# Nanobody substitutions against Pseudomonas chagasin

The target was proteinase inhibitor I42, chagasin, from Pseudomonas: MINAYRLPLLAGLVLLSACASPSKSLQVQKQSQCPISLQAGQQLILSLPSNPTTGYRWTVQEDAAAVLKALGPEVYSSEEDSDLVGGDGHSTWRFQATEPGEAQLLLTYAQPWDTSTAPADTFDCQIRVR

The starting nanobody, numbered sequentially, was: DVQLQASGGGSVQAGGSLRLSCVASQNILDLPYIGWYRQVPGSQRERVALIIRRALLYAGSVEGRFTISRDNAKNSIYLQMNNLKPEDSAVYYCRAKKGRYYWGQGTQVTVSS

Predicted structure:
Amino acid sequence: MINAYRLPLLAGLVLLSACASPSKSLQVQKQSQCPISLQAGQQLILSLPSNPTTGYRWTVQEDAAAVLKALGPEVYSSEEDSDLVGGDGHSTWRFQATEPGEAQLLLTYAQPWDTSTAPADTFDCQIRVR
Amino acid sequence: DVQLQASGGGSVQAGGSLRLSCVASQNILDLPYIGWYRQVPGSQRERVALIIRRALLYAGSVEGRFTISRDNAKNSIYLQMNNLKPEDSAVYYCRAKKGRYYWGQGTQVTVSS
């Protein structure tokens, strides 16, 4: 009497779309990269030209809190090789995408005490989280 | 605290016009970041028009049709809405930022086709 042995069955290929994972972070440096698409859990690293020695500050006016969580305060970095006092640098913000949806991220570059003039620069960006 | 009172909503046929008003409880010159947002039920509030110091910022969907303005003597901002579309139907809110955000009561705008 021959006992039938269980055949190992290789099931058909299950394509897991997770194999094409996005990078952990997206770096953005200019308005032309907007709109920005992120997946939930992905970080956004925003780096904008900044010179705080002139009294100008980037201010977050709309923080896209429906879809982003700030991961800390603004961090300023100056040019290491500059001999000039008040040389150009960059301000950096880090965010994490939280919930699917859309929201606006708006920053303005101005002297905080002088509300009589338009901001010198703006960063106005639609954030889409999937 | 900043108190904001919005008014001027109503019903209009498509292609019509409405003007919204928002009166602030303190000097409008002390509110350099003030504007209009709108909300359709089941959606998040979305920006419509914003004054940022002396700069004006519009949502793309309303640019060329809506105009935000400030009247310092009346302590008010306005939203002139021309060529209204059914998609513009929403509750409209004014908002100011002074440290934190302050919202006015909503005013309903309804545009029938």

All structures and binding effects here were predicted by computation, and none was measured.

1. Carrying Y33L/R53W/K97S, the predicted complex appeared far less stable than with the starting sequence. Binder Y33 had packed on target Q61, R53 had hydrogen-bonded to the backbone of target Q111 and D114, and K97 to target V60 and Q61. The variant could not be placed reliably, so no single substitution could be blamed.

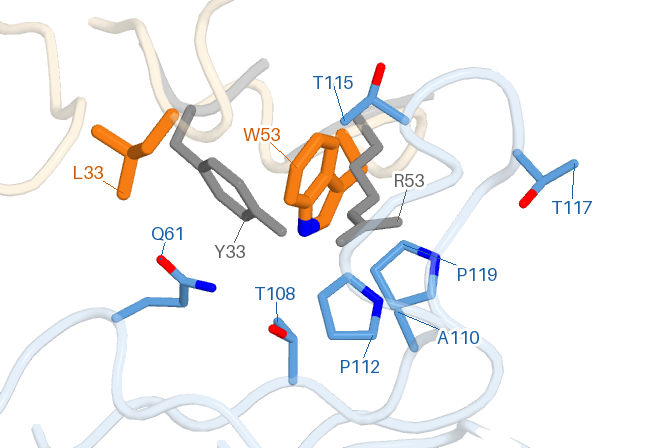
R53W and Y33L are overlaid on the parent's pose near target Q61, T115 and P119, with old side chains gray, new ones orange and target residues blue. Dashes in these pictures mark polar contacts in a single prediction; the text goes by what most predictions agree on, which may be fewer bonds.

2. Under Y33K/L50H, predicted affinity moved sharply downward. Binder Y33 in CDR1 had rested on target Q61, while L50 in CDR2 had grazed target E62 and L106. No dependable pose emerged. More polar side chains may have suited this patch poorly, despite the acidic E62.

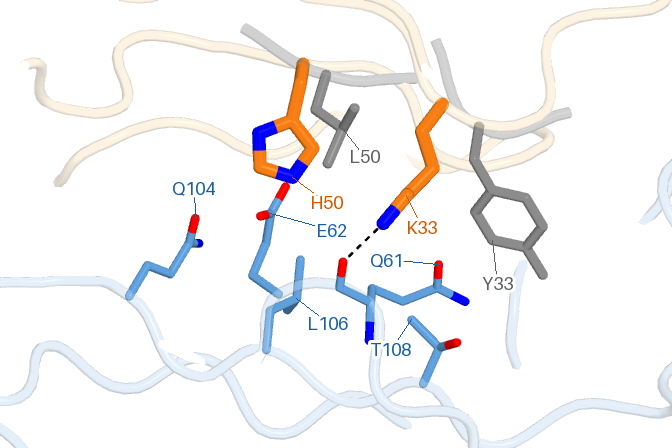
Y33K and L50H are shown near target Q61, E62 and L106.

3. With Y33M/R53G/L57F, predicted binding improved greatly, and this became the parent sequence, the basis for further substitutions. Binder M33 only brushed target Q61, and G53 gave up the arginine's hydrogen bonds. F57 kept the leucine's contact with target L106 and also reached T122, plausibly because a broad ring covered more of these strands. Elsewhere, the backbone of binder L29 bonded to target T115, and framework Q44 and R47 gained packing on target A66 and E62. The credit belonged to the three substitutions together.

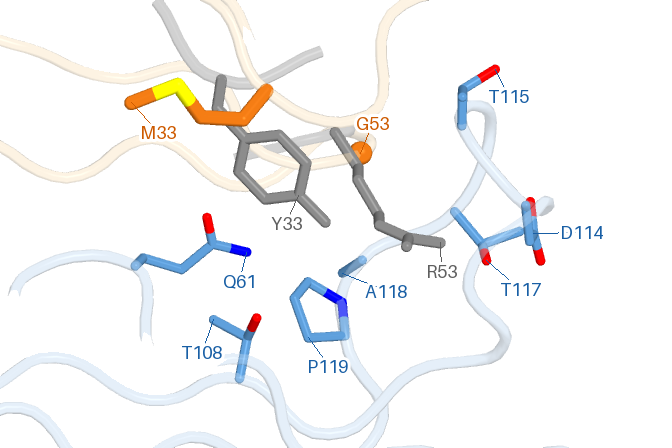
R53G and Y33M are shown near target Q61, D114, T115 and T117.

4. Under M33F/R54S/F57L, predicted binding was far worse. Binder F33 restored packing on target Q61, and S54 traded the arginine's backbone bond at target S116 for one at A118, but L57 no longer reached target T122. Binder R95 and K97 gained polar contacts, while L29, Y37 and Q44 lost their respective contacts with target T115, E62 and A66. Undoing much of the previous gain in packing may have outweighed the new bonds.

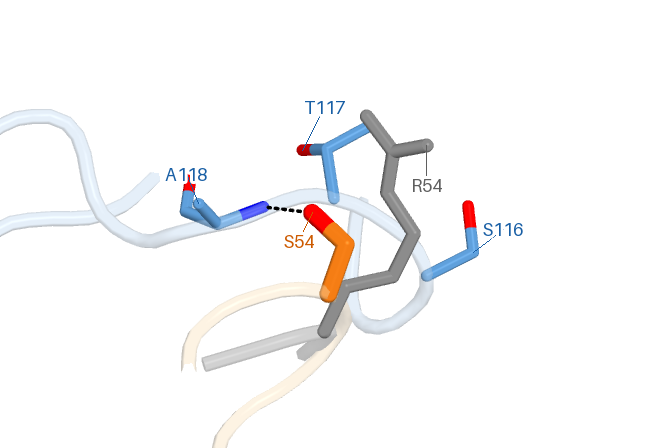
R54S is shown beside target S116, T117 and A118.

5. Carrying L31S/F57Q, the modelled complex appeared much less stable than the parent's. Binder L31 had only skimmed target T115, whereas F57 had lain against target L106 and T122. The variant's position was uncertain, but replacing that ring with a polar amide seemed the likelier cause.

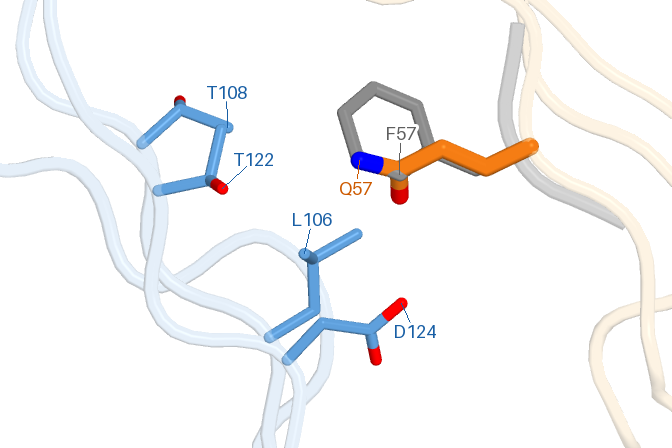
F57Q is overlaid on the parent's pose near target L106, T108, T122 and D124.

6. Under R54N, predicted affinity moved upward, and the variant became the parent sequence. Binder R54 in CDR2 had packed on target S116 and bonded to its backbone. N54 instead packed on target T117 and A118 and bonded to the A118 backbone. This lone substitution suggested that a short, neutral residue fitted the target loop better than a long, charged one.

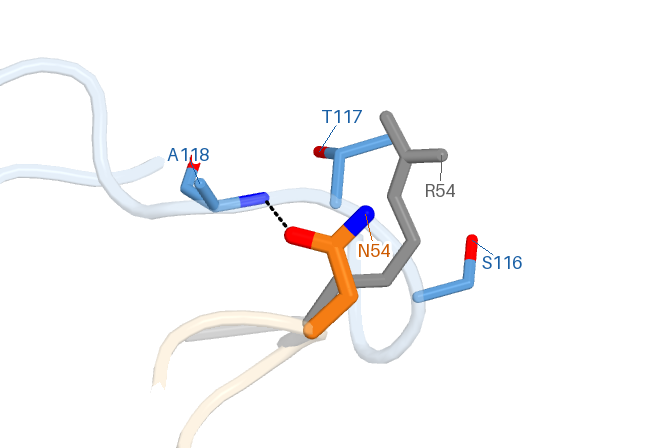
R54N is shown beside target S116, T117 and A118.

7. With I52L/N54G/A55V, predicted binding deteriorated markedly. Binder L52 kept the isoleucine's packing on target Q61 and T108 and added P119, V55 still met target A118, and G54 made no lasting contact. Binder G53 gained a backbone-to-backbone bond with target A118 and F57 reached target D124, but the bond from binder L29 to target T115 disappeared. These contacts did not readily explain so large a drop.

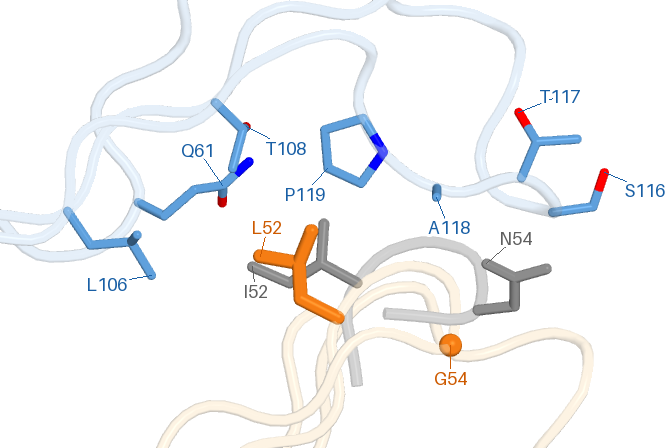
I52L and N54G are shown near target Q61, T108, A118 and P119.

8. Under N54Y/F57E/K97A, predicted binding was much worse. Binder N54 had engaged target T117 and A118, F57 had covered target L106 and T122, and K97 had only lightly touched the target by this stage. No reliable pose was found. A carboxylate facing hydrophobic L106, near the target's acidic D124, was one plausible liability, and bulk at binder position 54 was another.

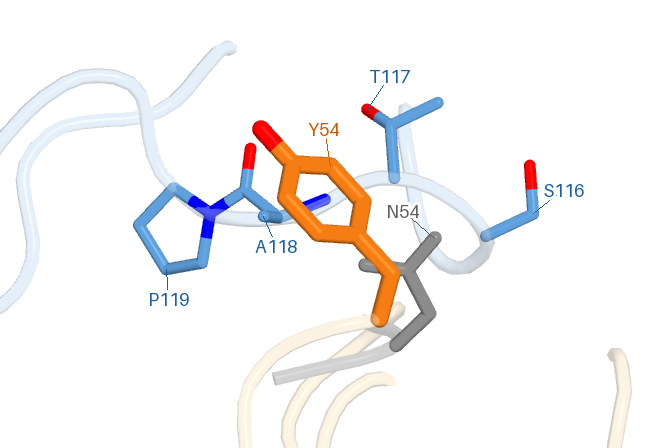
N54Y is overlaid on the parent's pose beside the target loop from S116 to P119.

9. Carrying L50E/G53N, the predicted complex appeared far less stable than the parent's. Binder L50 had sat close to target E62 and L106, and G53 had skirted target T115 to T117. The variant had no trustworthy placement. Glutamate could have repelled target E62, while asparagine could have restricted a turn that glycine allowed.

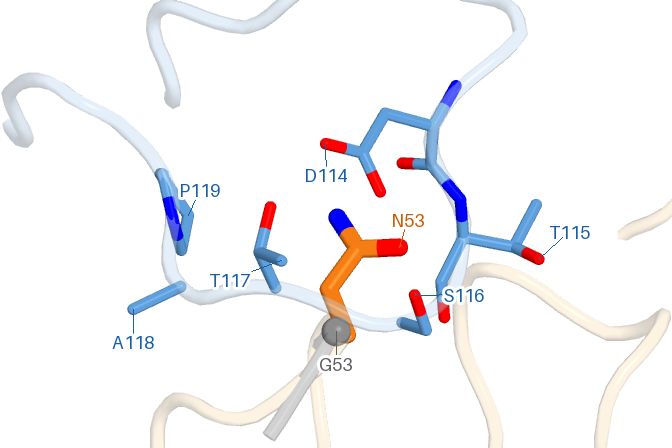
G53N is overlaid on the parent's pose beside the target loop from D114 to P119.

10. Under I52Y/N54L/F57Y, predicted affinity fell steeply. Binder I52 had fitted against target Q61 and T108, N54 against target T117 and A118, and F57 against target L106 and T122. The new contacts were unresolved. All three residues grew or changed polarity, so crowding of CDR2 was possible, but the cost of the extra hydroxyl at position 57 could not be separated out.

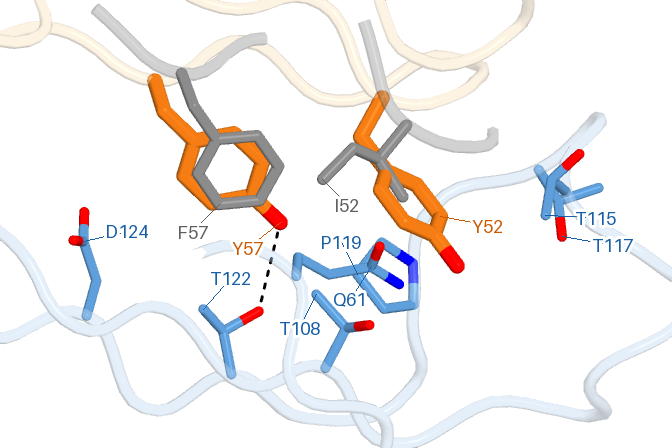
I52Y and F57Y are shown near target Q61, T108, T122 and D124.

11. With L50G/I52A/A55Y, predicted binding deteriorated severely. Binder L50 had grazed target E62 and L106, I52 had packed on target Q61 and T108, and A55 on target A118. No convincing pose resulted. Shrinking two aliphatic residues may have hollowed out the interface, while tyrosine may have been too large beside the target loop.

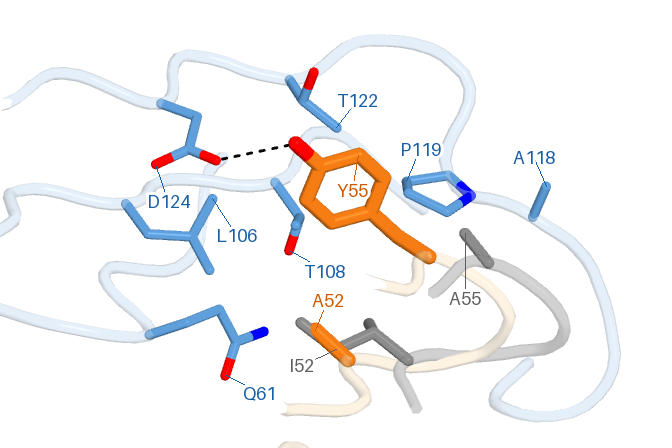
A55Y and I52A are shown near target Q61, T108, A118 and P119.

12. Under N54G/Y101G, predicted binding was better, and this became the parent sequence. Binder N54 lost its contacts with target T117 and A118, and Y101 in CDR3 lost its bonds to the backbone of target V60 and Q61. Neither glycine touched the target consistently, but binder G53 formed a backbone-to-backbone bond with target A118. That bond had also accompanied N54G in trial 7, suggesting that glycine let the two main chains pair, and that the earlier loss involved I52L or A55V. Neither substitution here was tested alone.

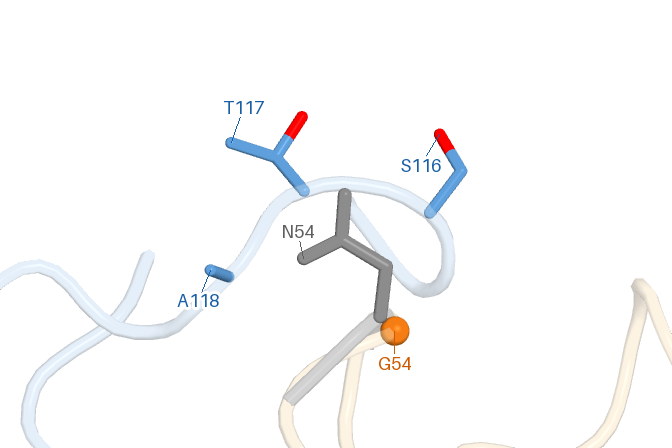
N54G is shown beside target S116, T117 and A118.

13. Carrying D30G/P32L/K97Y, the modelled complex appeared much less stable than the parent's. Binder P32 had packed on target T115, D30 had brushed it, and K97 had brushed target V60 and Q61. The variant could not be positioned with confidence. Removing proline while adding glycine may have loosened CDR1, although the tyrosine could also have contributed.

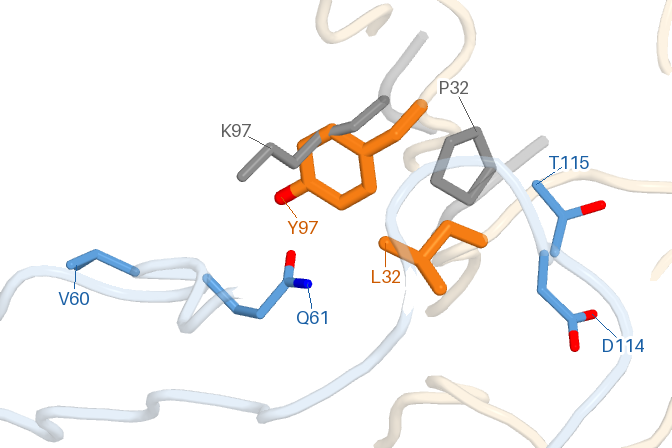
K97Y and P32L are overlaid on the parent's pose near target V60, Q61, D114 and T115.

14. Under F57D, predicted affinity moved far downward. Binder F57 had covered target L106 and T122, and with aspartate no credible pose remained. This substitution stood alone, so the loss belonged to position 57. A short, charged side chain probably left the hydrophobic patch uncovered and may have repelled target D124, consistent with the earlier variants containing glutamine or glutamate there.

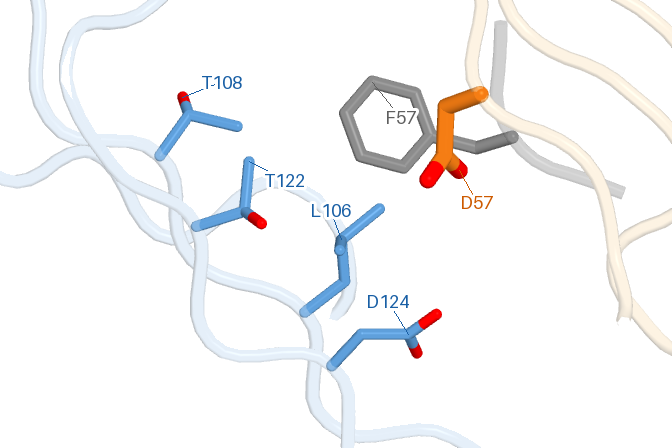
F57D is shown near target L106, T108, T122 and D124.

15. With D30S/P32R/G53L, predicted binding deteriorated greatly. Binder S30 lost the aspartate's slight contact with target T115, and R32 left T115 to pack on target P112 and bond to its backbone. Binder L53 packed on target T115 and P119, but the glycine's backbone bond to target A118 was gone, as was the packing of binder A55 there. The added bulk may have pushed CDR2 away from A118.

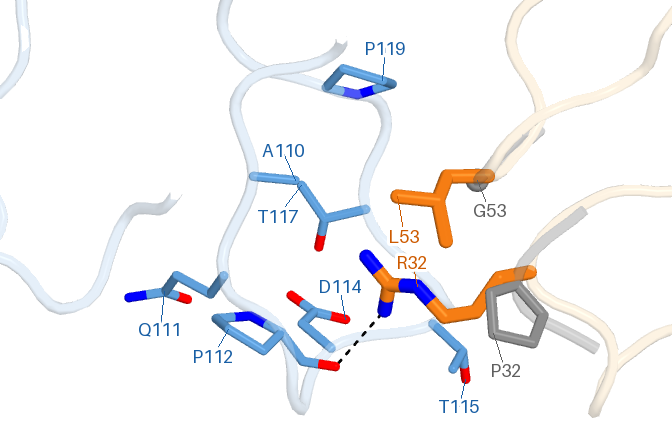
G53L and P32R are shown near target P112, T115, T117 and P119.

The best design came from trial 12. It carried Y33M/R53G/R54G/L57F/Y101G, had a confidently modelled interface, and was predicted to bind far better than the starting nanobody.

Its sequence was: DVQLQASGGGSVQAGGSLRLSCVASQNILDLPMIGWYRQVPGSQRERVALIIGGALFYAGSVEGRFTISRDNAKNSIYLQMNNLKPEDSAVYYCRAKKGRGYWGQGTQVTVSS

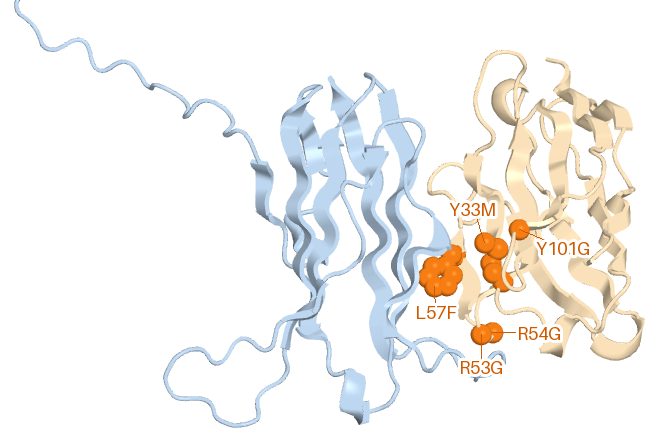
The whole final complex is shown with the target pale blue, the binder pale orange and the side chains that differ from the start as orange spheres.

Against this target's strands, the predictions favored hydrophobic CDR2 side chains: F57 on target L106 and T122, I52 on target Q61 and T108, and L50 against target E62. Against the target loop, they favored small residues, with binder G53 bonding to the A118 backbone, glycine beside it at 54, and A55 packing on A118. In CDR1, binder P32 and the L29 backbone held target T115. The framework, never varied, supplied R47 for salt bridges with target E62 and D124, Y37 for a hydrogen bond to E62, and Q44 for packing on target A66.

The clearest thing to avoid was aspartate at binder position 57. Less certainly, because they came in combinations, the predictions disfavored other polar residues at 50 or 57, reshaping I52, adding bulk at 53 to 55, and replacing P32. Overall, they favored a compact CDR2 with hydrophobic packing and main-chain pairing, even at the cost of several side-chain hydrogen bonds.